# Side-chain swaps in a minibinder against an Actinomycetes response regulator

The site on this DNA-binding response regulator from Actinomycetes posed a mixed chemical problem. A phenylalanine, a proline and two leucines formed a hydrophobic helical face, with acidic side chains close around them. A binder had to cover the nonpolar surface without stranding those carboxylates away from water or a polar partner.

Target sequence: MRVLLVEDEPDLREVVAAGLKAAGYAVDGAHDWPEADFLLDLNAYDCVVLDRMLPSGDTLPALEHRRRSGWTTPVLCLTALHTLSDRVDGFRSGADDYLPKPFAMEELVMRVGSLARRAGNRLPVHLRHADLELDAARREVRRDGILLTLTHKEYAVLRHLLVHRETVVTRAALVEHCWDEMADPVSNVVDAVVAGLRRKLGPPQLIRTVRGHGFLLGGEDDGNGDDGDAPAHGRPGGRRAPR

Starting 71-residue minibinder: PSDLERLEEAAKRGEATIESILEYFARNAESEAEIYQVLKDNPPYLRRKFSNREIYNLYLEAKRRLREKQQ

Co-folded model of the target and the binder:
Amino acid sequence: MRVLLVEDEPDLREVVAAGLKAAGYAVDGAHDWPEADFLLDLNAYDCVVLDRMLPSGDTLPALEHRRRSGWTTPVLCLTALHTLSDRVDGFRSGADDYLPKPFAMEELVMRVGSLARRAGNRLPVHLRHADLELDAARREVRRDGILLTLTHKEYAVLRHLLVHRETVVTRAALVEHCWDEMADPVSNVVDAVVAGLRRKLGPPQLIRTVRGHGFLLGGEDDGNGDDGDAPAHGRPGGRRAPR
Amino acid sequence: PSDLERLEEAAKRGEATIESILEYFARNAESEAEIYQVLKDNPPYLRRKFSNREIYNLYLEAKRRLREKQQ
């Protein structure tokens, strides 16, 4: 899970970031709304912790503007303002929850967790290979426990390669499953994304090029992996689909 | 090879520097939208070498240089 923390006060930003990191979140910091707005277009976040008052002023108008353009990321608004009218204004502007200052870190962490998971949505899938872990519910990828920041295309390609681990995936298959525009199946666009993945994953390399055929996520590590067990009593599982 | 292809290849090898990226924008970008789009495409290399704040400051500096060039 990745959280953007938007707070101009450096001591509070450090304390909140540390609390969220201790709870297992990846945390990016922004000091004001213009930086936050830039990072929101650059990275994917599962929740935003947003101070209502920043050097650029009240952030609620900016939040409302982004919501009107179709942005749906959950927002926890922090504020010194406590009135019912202030909370109603926050929800009307697009905040999903509101936390008055001062707050307990445990309460902030609990509210972030609730927002990131959103009631009524179950997202069950964990994918693993060697020291690589993908949590589809949180859109998190870790290599040797280190959280990686992937683009939407990098995440989609990696997820597809993990679903088909130990099997060669053609460039055409990656285009079909990961791109919504017409792309030449033999074009360099897939190779550029895979090169980015290799760089972010680091050594030892998990993604191999199979010349003339495509890409393979796998290695010489044993294929007798962890207990990602089949459901008890033979229930159909999604991972059983043939290649 | 185009200047963009050179930048992308240097970025893939971890050889791009802040100043080399700024020089690319100075020669090739005609609008703030072009600068934004190149950085938004999020070349895989930038995330491993530069922090989010460094990339944001690069964006601000590239915009500043573009505005001065167009005055």

All structures and binding outcomes here came from computation, not experiment. Each mutant was built on the running best and compared with it, beginning with the starting design. Swaps always refer to binder residues.

## Lys40Gly/Pro44Leu/Arg53His

In binder helix 3, Lys40 grazed target Asp41 and Leu42, while Pro44 had no lasting contact. Arg53, in helix 4, packed against and hydrogen-bonded to target His31 and formed a salt bridge with target Glu35. The mutant was predicted to impair binding and was dropped. It could not be placed reliably on the target. A lost salt bridge or a helix loosened by glycine may have contributed.

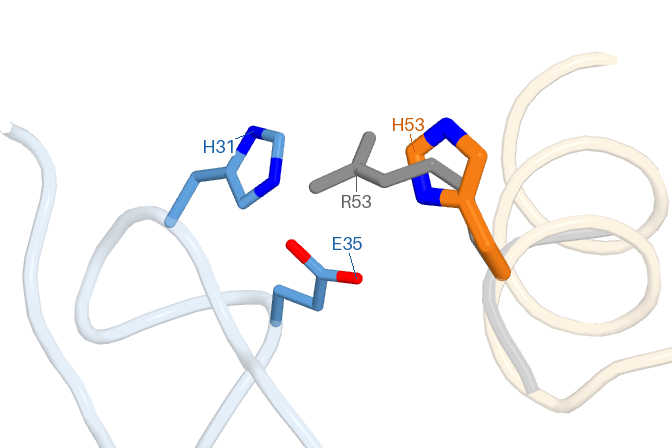
Arg53His on the earlier pose, with the old side chain gray, the new one orange, and target His31 and Glu35 blue. In every panel, a dashed line is a polar contact in that particular model; the text goes by what most predictions agree on, which may be fewer bonds.

## Lys12Tyr

Lys12 lay in helix 1, outside the interface. With tyrosine there, expected affinity was about the same, and the swap was not kept. The binder shifted, but Tyr12 found no stable partner either, which probably explains the indifference.

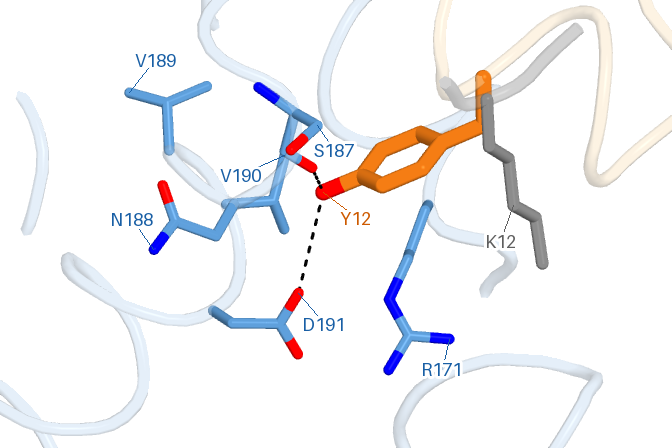
Lys12Tyr, with the old binder laid onto the new pose, near target Arg171, Asn188 and Val189.

## Asn52Asp/Arg53Glu/Tyr56Phe

All three positions lay in helix 4. Asn52 hydrogen-bonded to target Asp28 and touched target Leu39, Arg53 engaged target His31 and Glu35, and Tyr56 rested on target Pro34, Glu35 and Phe38. Together the swaps were expected to reduce affinity, so the starting design stood. No dependable pose emerged. Repulsion between the new carboxylates and target Asp28 and Glu35 was a plausible cause.

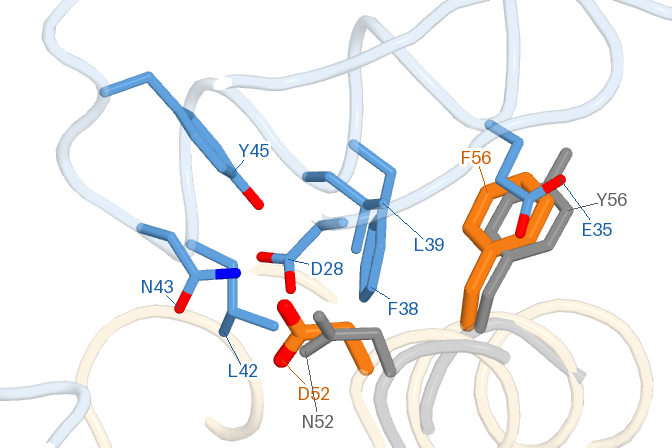
Asn52Asp and Tyr56Phe on the earlier pose, with target Asp28, Glu35, Phe38 and Leu39.

## Lys12Tyr/Arg48Phe

Neither Lys12 nor Arg48, in helix 3, held a steady contact. Predicted binding hardly changed, and the pair was set aside. In a shifted pose, Phe48 met target Val175 and Val189, and binder Pro44 reached target Ala172. These hydrophobic contacts outside the main site apparently brought no net benefit.

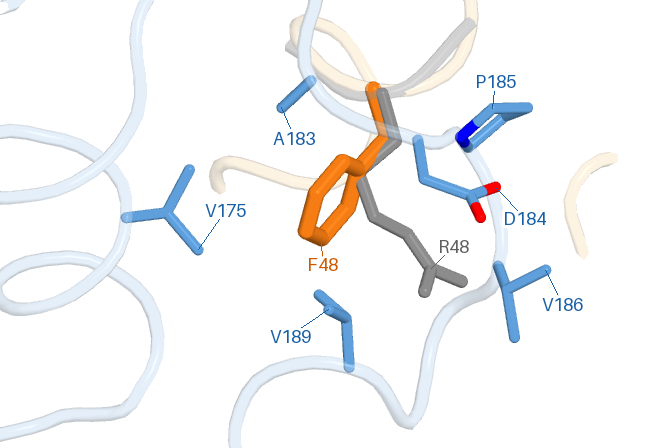
Arg48Phe, with the old binder laid onto the new pose, near target Val175 and Val189.

## Arg48Val

This swap put a small, branched side chain in place of the unengaged Arg48. It was expected to leave affinity about level and was not retained. Although the pose moved, Val48 also lacked a lasting contact, suggesting that the interface depended little on this position.

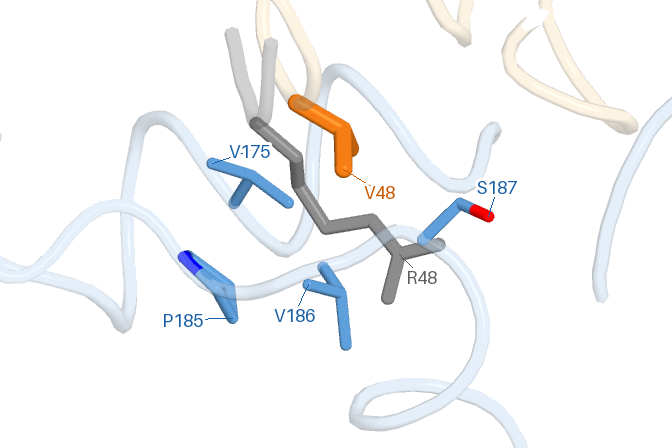
Arg48Val, with the old binder laid onto the new pose, near target Val175, Pro185 and Val186.

## Ala11Lys/Arg47Ser/Asn52Arg

Ala11 in helix 1 had no steady partner, Arg47 in helix 3 hydrogen-bonded to target Asn43, and Asn52 contacted target Asp28 and Leu39. The prediction was for essentially unchanged binding, leaving the starting design in place. The binder adopted a different pose, with Arg52 against target Leu42 and neither Lys11 nor Ser47 engaged. The new arrangement may have offset the lost hydrogen bonds.

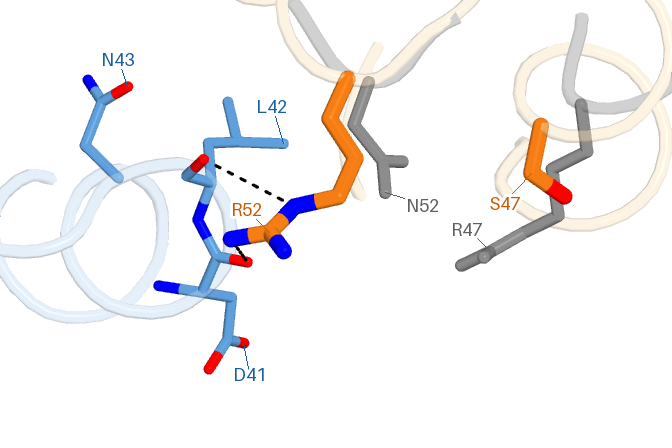
Asn52Arg and Arg47Ser, with the old binder laid onto the new pose, near target Asp41, Leu42 and Asn43.

## Tyr36Lys/Tyr56Phe

Tyr36 in helix 3 lay against target Phe38 and Asp41 and hydrogen-bonded to the latter, while Tyr56 covered target Pro34, Glu35 and Phe38. This pair was predicted to improve binding and became the running best. Lys36 formed a salt bridge with target Asp41, Phe56 kept the tyrosine's contacts, and a shift in pose brought binder Leu39 onto target Phe38. The charge pair and the added packing were likely contributors, although neither swap was tested alone.

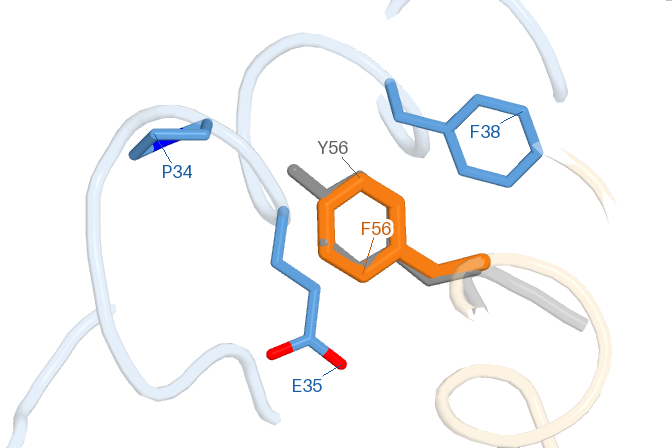
Tyr56Phe, with the old binder laid onto the new pose, beside target Pro34, Glu35 and Phe38.

## Ala33Glu/Asn52Val/Asn57Glu

Ala33 in helix 3 and Asn57 in helix 4 had no persistent contacts, whereas Asn52 still met target Asp28 and Leu39. The mutant was expected to reduce affinity and was discarded. Val52 touched the same residues without the hydrogen bond, and binder Lys40 settled against target Asp41 as the pose shifted. Neither glutamate engaged the target. Extra negative charge near an acidic site, or valine's poor fit to helices, could have been responsible.

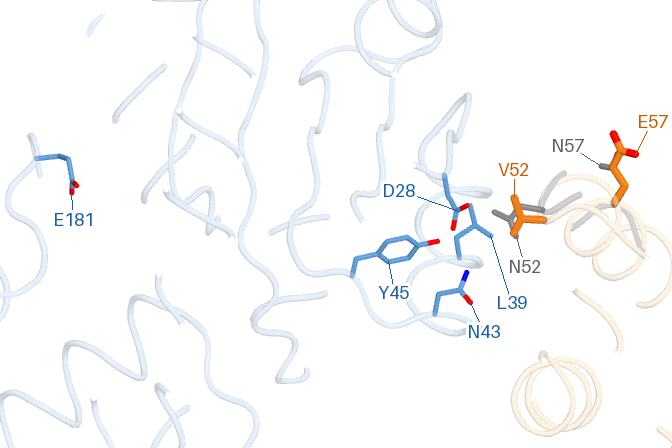
Asn52Val and Asn57Glu, with target Asp28, Leu39 and Glu181.

## Ile55Glu

Ile55 in helix 4 sat against target Phe38. Glutamate here was predicted to impair binding severely, so isoleucine stayed. The mutant had no reliable pose. As a lone swap, it suggested that this position needed a nonpolar side chain, since a carboxylate pressed against a phenyl ring would lose hydration with little in return.

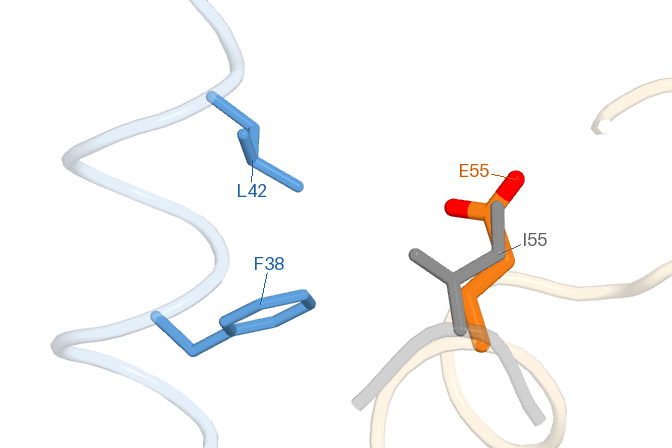
Ile55Glu, with target Phe38 and Leu42.

## Lys40Tyr/Ser51Arg/Asn52Met

Lys40 lightly touched target Asp41 and Leu42, the loop residue Ser51 brushed target Glu181 and Met182, and Asn52 contacted target Asp28 and Leu39. A large reduction in affinity was expected, and none of the swaps was kept. No convincing complex was obtained. Three bulkier side chains may have crowded the interface, but their effects could not be separated.

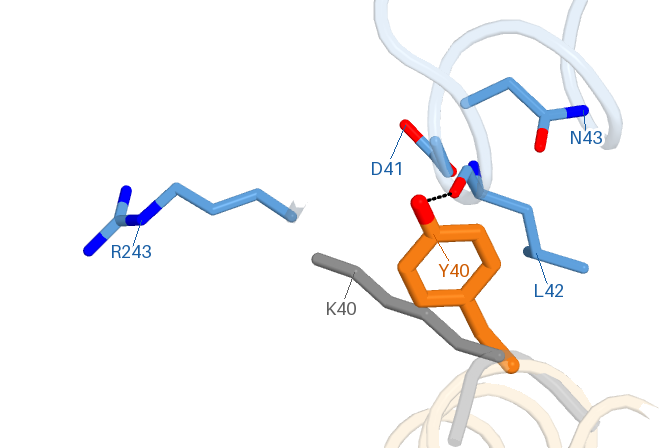
Lys40Tyr, with target Asp41, Leu42 and Asn43.

## Lys36Glu

Lys36 packed against target Asp41 and formed a salt bridge with it. Reversing its charge was predicted to impair binding greatly, and lysine was retained. The binder no longer had a well-defined placement. Most likely an attraction to target Asp41 had become a repulsion, which supported a role for charge at binder position 36.

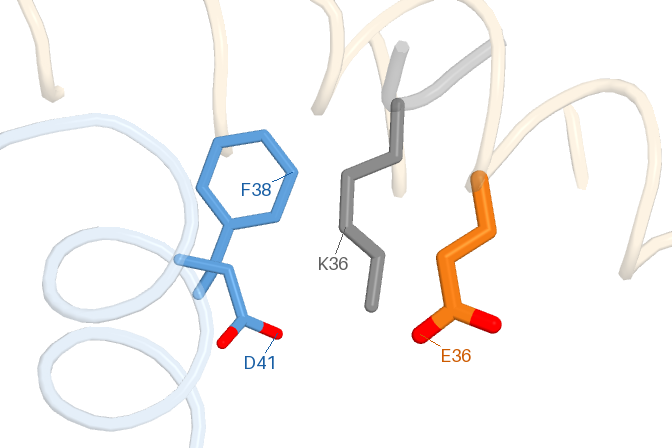
Lys36Glu, with target Phe38 and Asp41.

## Pro43Phe

Pro43 in helix 3 made no sustained contact with the target. Its replacement by phenylalanine was expected to enhance affinity greatly, and the mutant became the running best. Phe43 lay against target Leu42 and Asn43. The ring probably extended the buried surface to a region that proline could not reach, and removing proline may also have steadied the helix.

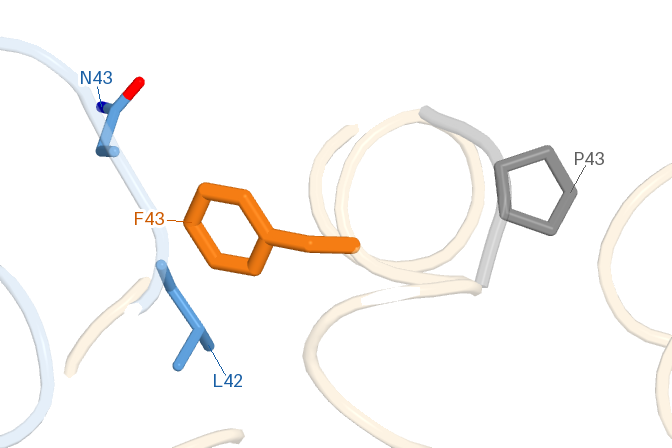
Pro43Phe, with the old binder laid onto the new pose, beside target Leu42 and Asn43.

## Lys40Tyr/Asn52Trp

Lys40 now rested on target Leu42, and Asn52 hydrogen-bonded to target Asp28 while touching target Leu39 and Glu181. The two aromatic swaps were predicted to impair binding sharply and were rejected. No trustworthy pose remained. Both mutants carrying Lys40Tyr had fared badly, but both also enlarged residue 52, so crowding at either position was possible.

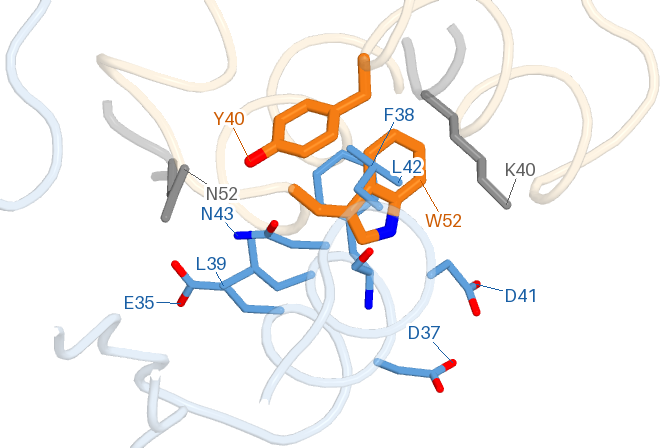
Asn52Trp and Lys40Tyr on the earlier pose, with target Phe38, Leu39, Asp41 and Leu42.

## Phe43Ile/Arg53Lys/Phe56Tyr

On the target, Leu42 and Asn43 met binder Phe43, His31 and Glu35 met binder Arg53, and Pro34, Glu35 and Phe38 met binder Phe56. The swaps were expected to reduce affinity and were not carried forward. Ile43 reached only target Leu42, Lys53 kept the salt bridge to target Glu35 but lost target His31, and Tyr56 preserved the ring's contacts. Reduced coverage at position 43 was one plausible cause, though the other swaps could have contributed.

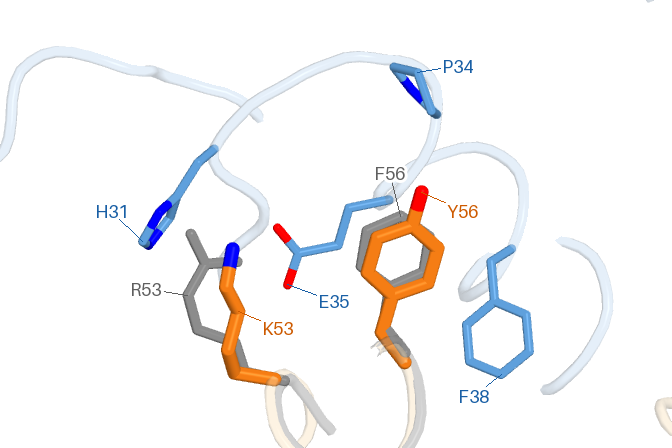
Phe56Tyr and Arg53Lys, with target His31, Pro34, Glu35 and Phe38.

## Asn42Leu/Asn52Leu/Arg53Ser

Asn42 in helix 3 had no stable partner. Asn52 contacted target Asp28, Leu39 and Glu181, and Arg53 held target His31 and Glu35. Binding was predicted to improve, and all three swaps entered the running best. Leu52 packed against target Asp28 and Leu39, Ser53 hydrogen-bonded to target Glu35, and binder Leu42 remained unengaged. The earlier hydrogen bonds and salt bridge were thus dispensable in this combination. Leucine's nonpolar surface and preference for helices may have compensated, but no single swap could be credited.

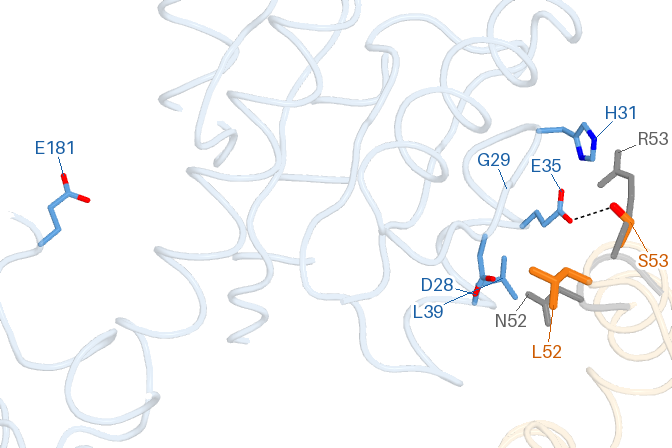
Asn52Leu and Arg53Ser, with target Asp28, His31, Glu35 and Leu39.

## Phe25Leu/Leu42Met/Leu52Pro

Binder Phe25, in helix 2, and binder Leu42 lacked steady target contacts, while Leu52 lay on target Asp28 and Leu39. Expected affinity fell, so the running best was unchanged. The pose shifted, but Pro52 kept the same partners and the other two residues gained none, so the contacts did not explain the loss. Proline may have distorted helix 4, or the other swaps may have disturbed the binder's own packing.

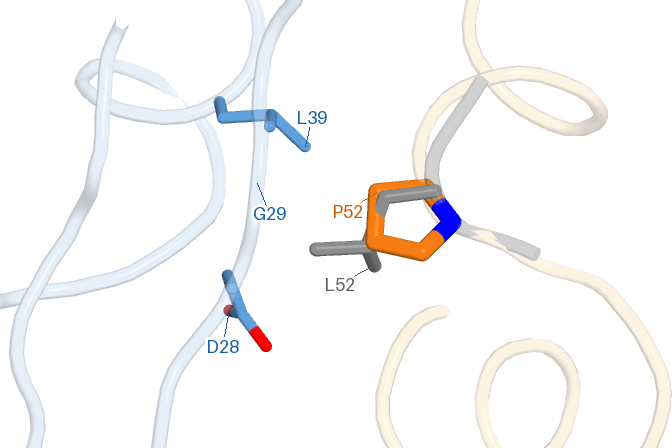
Leu52Pro, with the old binder laid onto the new pose, beside target Asp28, Gly29 and Leu39.

## Tyr59Trp

Tyr59 in helix 4 leaned on target Phe38. Tryptophan was predicted to make little difference to binding, and tyrosine was kept. Trp59 met the same residue and no others, suggesting that the smaller ring already supplied the useful contact.

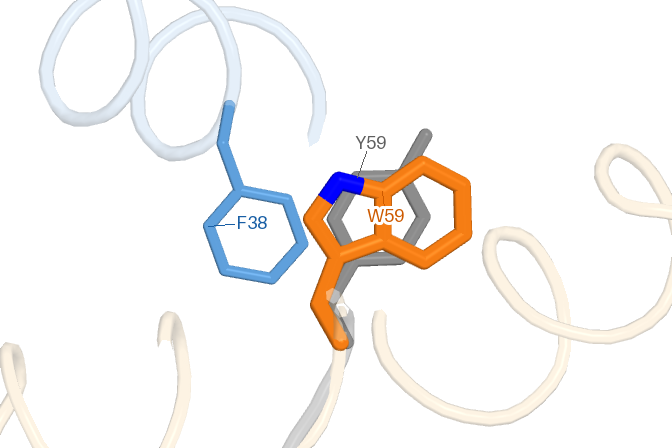
Tyr59Trp, with target Phe38.

## Arg47Lys

By this stage, Arg47 formed a salt bridge with target Asp28 while lying near the like charge of target Arg2. Lysine was expected to reduce affinity and was not adopted. In the shifted pose, Lys47 had lost the salt bridge but remained near target Arg2. Arginine's longer reach and broad guanidinium group probably allowed an attraction that offset this repulsion.

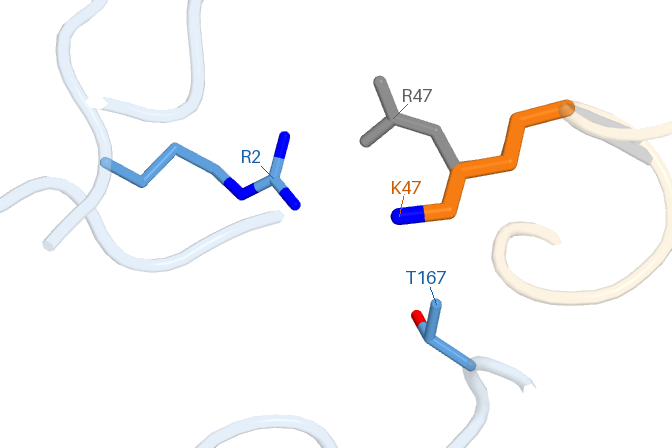
Arg47Lys, with the old binder laid onto the new pose, near target Arg2 and Thr167.

## The final design

The best design overall carried Tyr36Lys/Asn42Leu/Pro43Phe/Asn52Leu/Arg53Ser/Tyr56Phe. It was predicted to bind far better than the starting design, through a confidently modelled interface on helices 3 and 4.

Final sequence: PSDLERLEEAAKRGEATIESILEYFARNAESEAEIKQVLKDLFPYLRRKFSLSEIFNLYLEAKRRLREKQQ

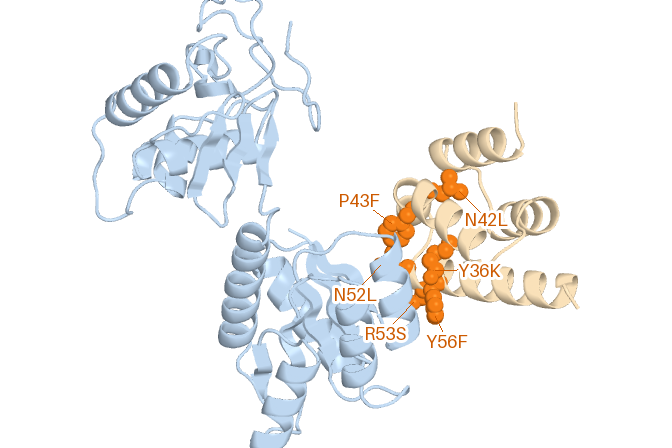
The final complex, with the target pale blue, the binder pale orange, and side chains that differ from the start as orange spheres.

## What this target wants from a binder

The predictions favored a nonpolar center around target Phe38, supplied by binder Leu39, Ile55, Phe56 and Tyr59, with tryptophan serving about equally at position 59. They also favored extending that cover along the target helix. Phe43, the clearest gain from a single swap, lay over target Leu39, Leu42 and Asn43 in the final model. Nearby, Leu52 met target Asp28 and Leu39, and Lys40 rested on target Leu42.

At the acidic rim, the predictions favored positive or hydrogen-bonding partners: Lys36 for target Asp41, arginine rather than lysine at position 47 for target Asp28, and a donor such as Ser53 for target Glu35.

They argued most clearly against glutamate at binder positions 36 and 55. Less certainly, because the swaps came in groups, they disfavored acidic residues at 52 and 53, glycine or tyrosine at 40, and valine, proline, methionine or tryptophan at 52. The swaps tried at positions 12 and 48, outside the main interface, brought no predicted gain.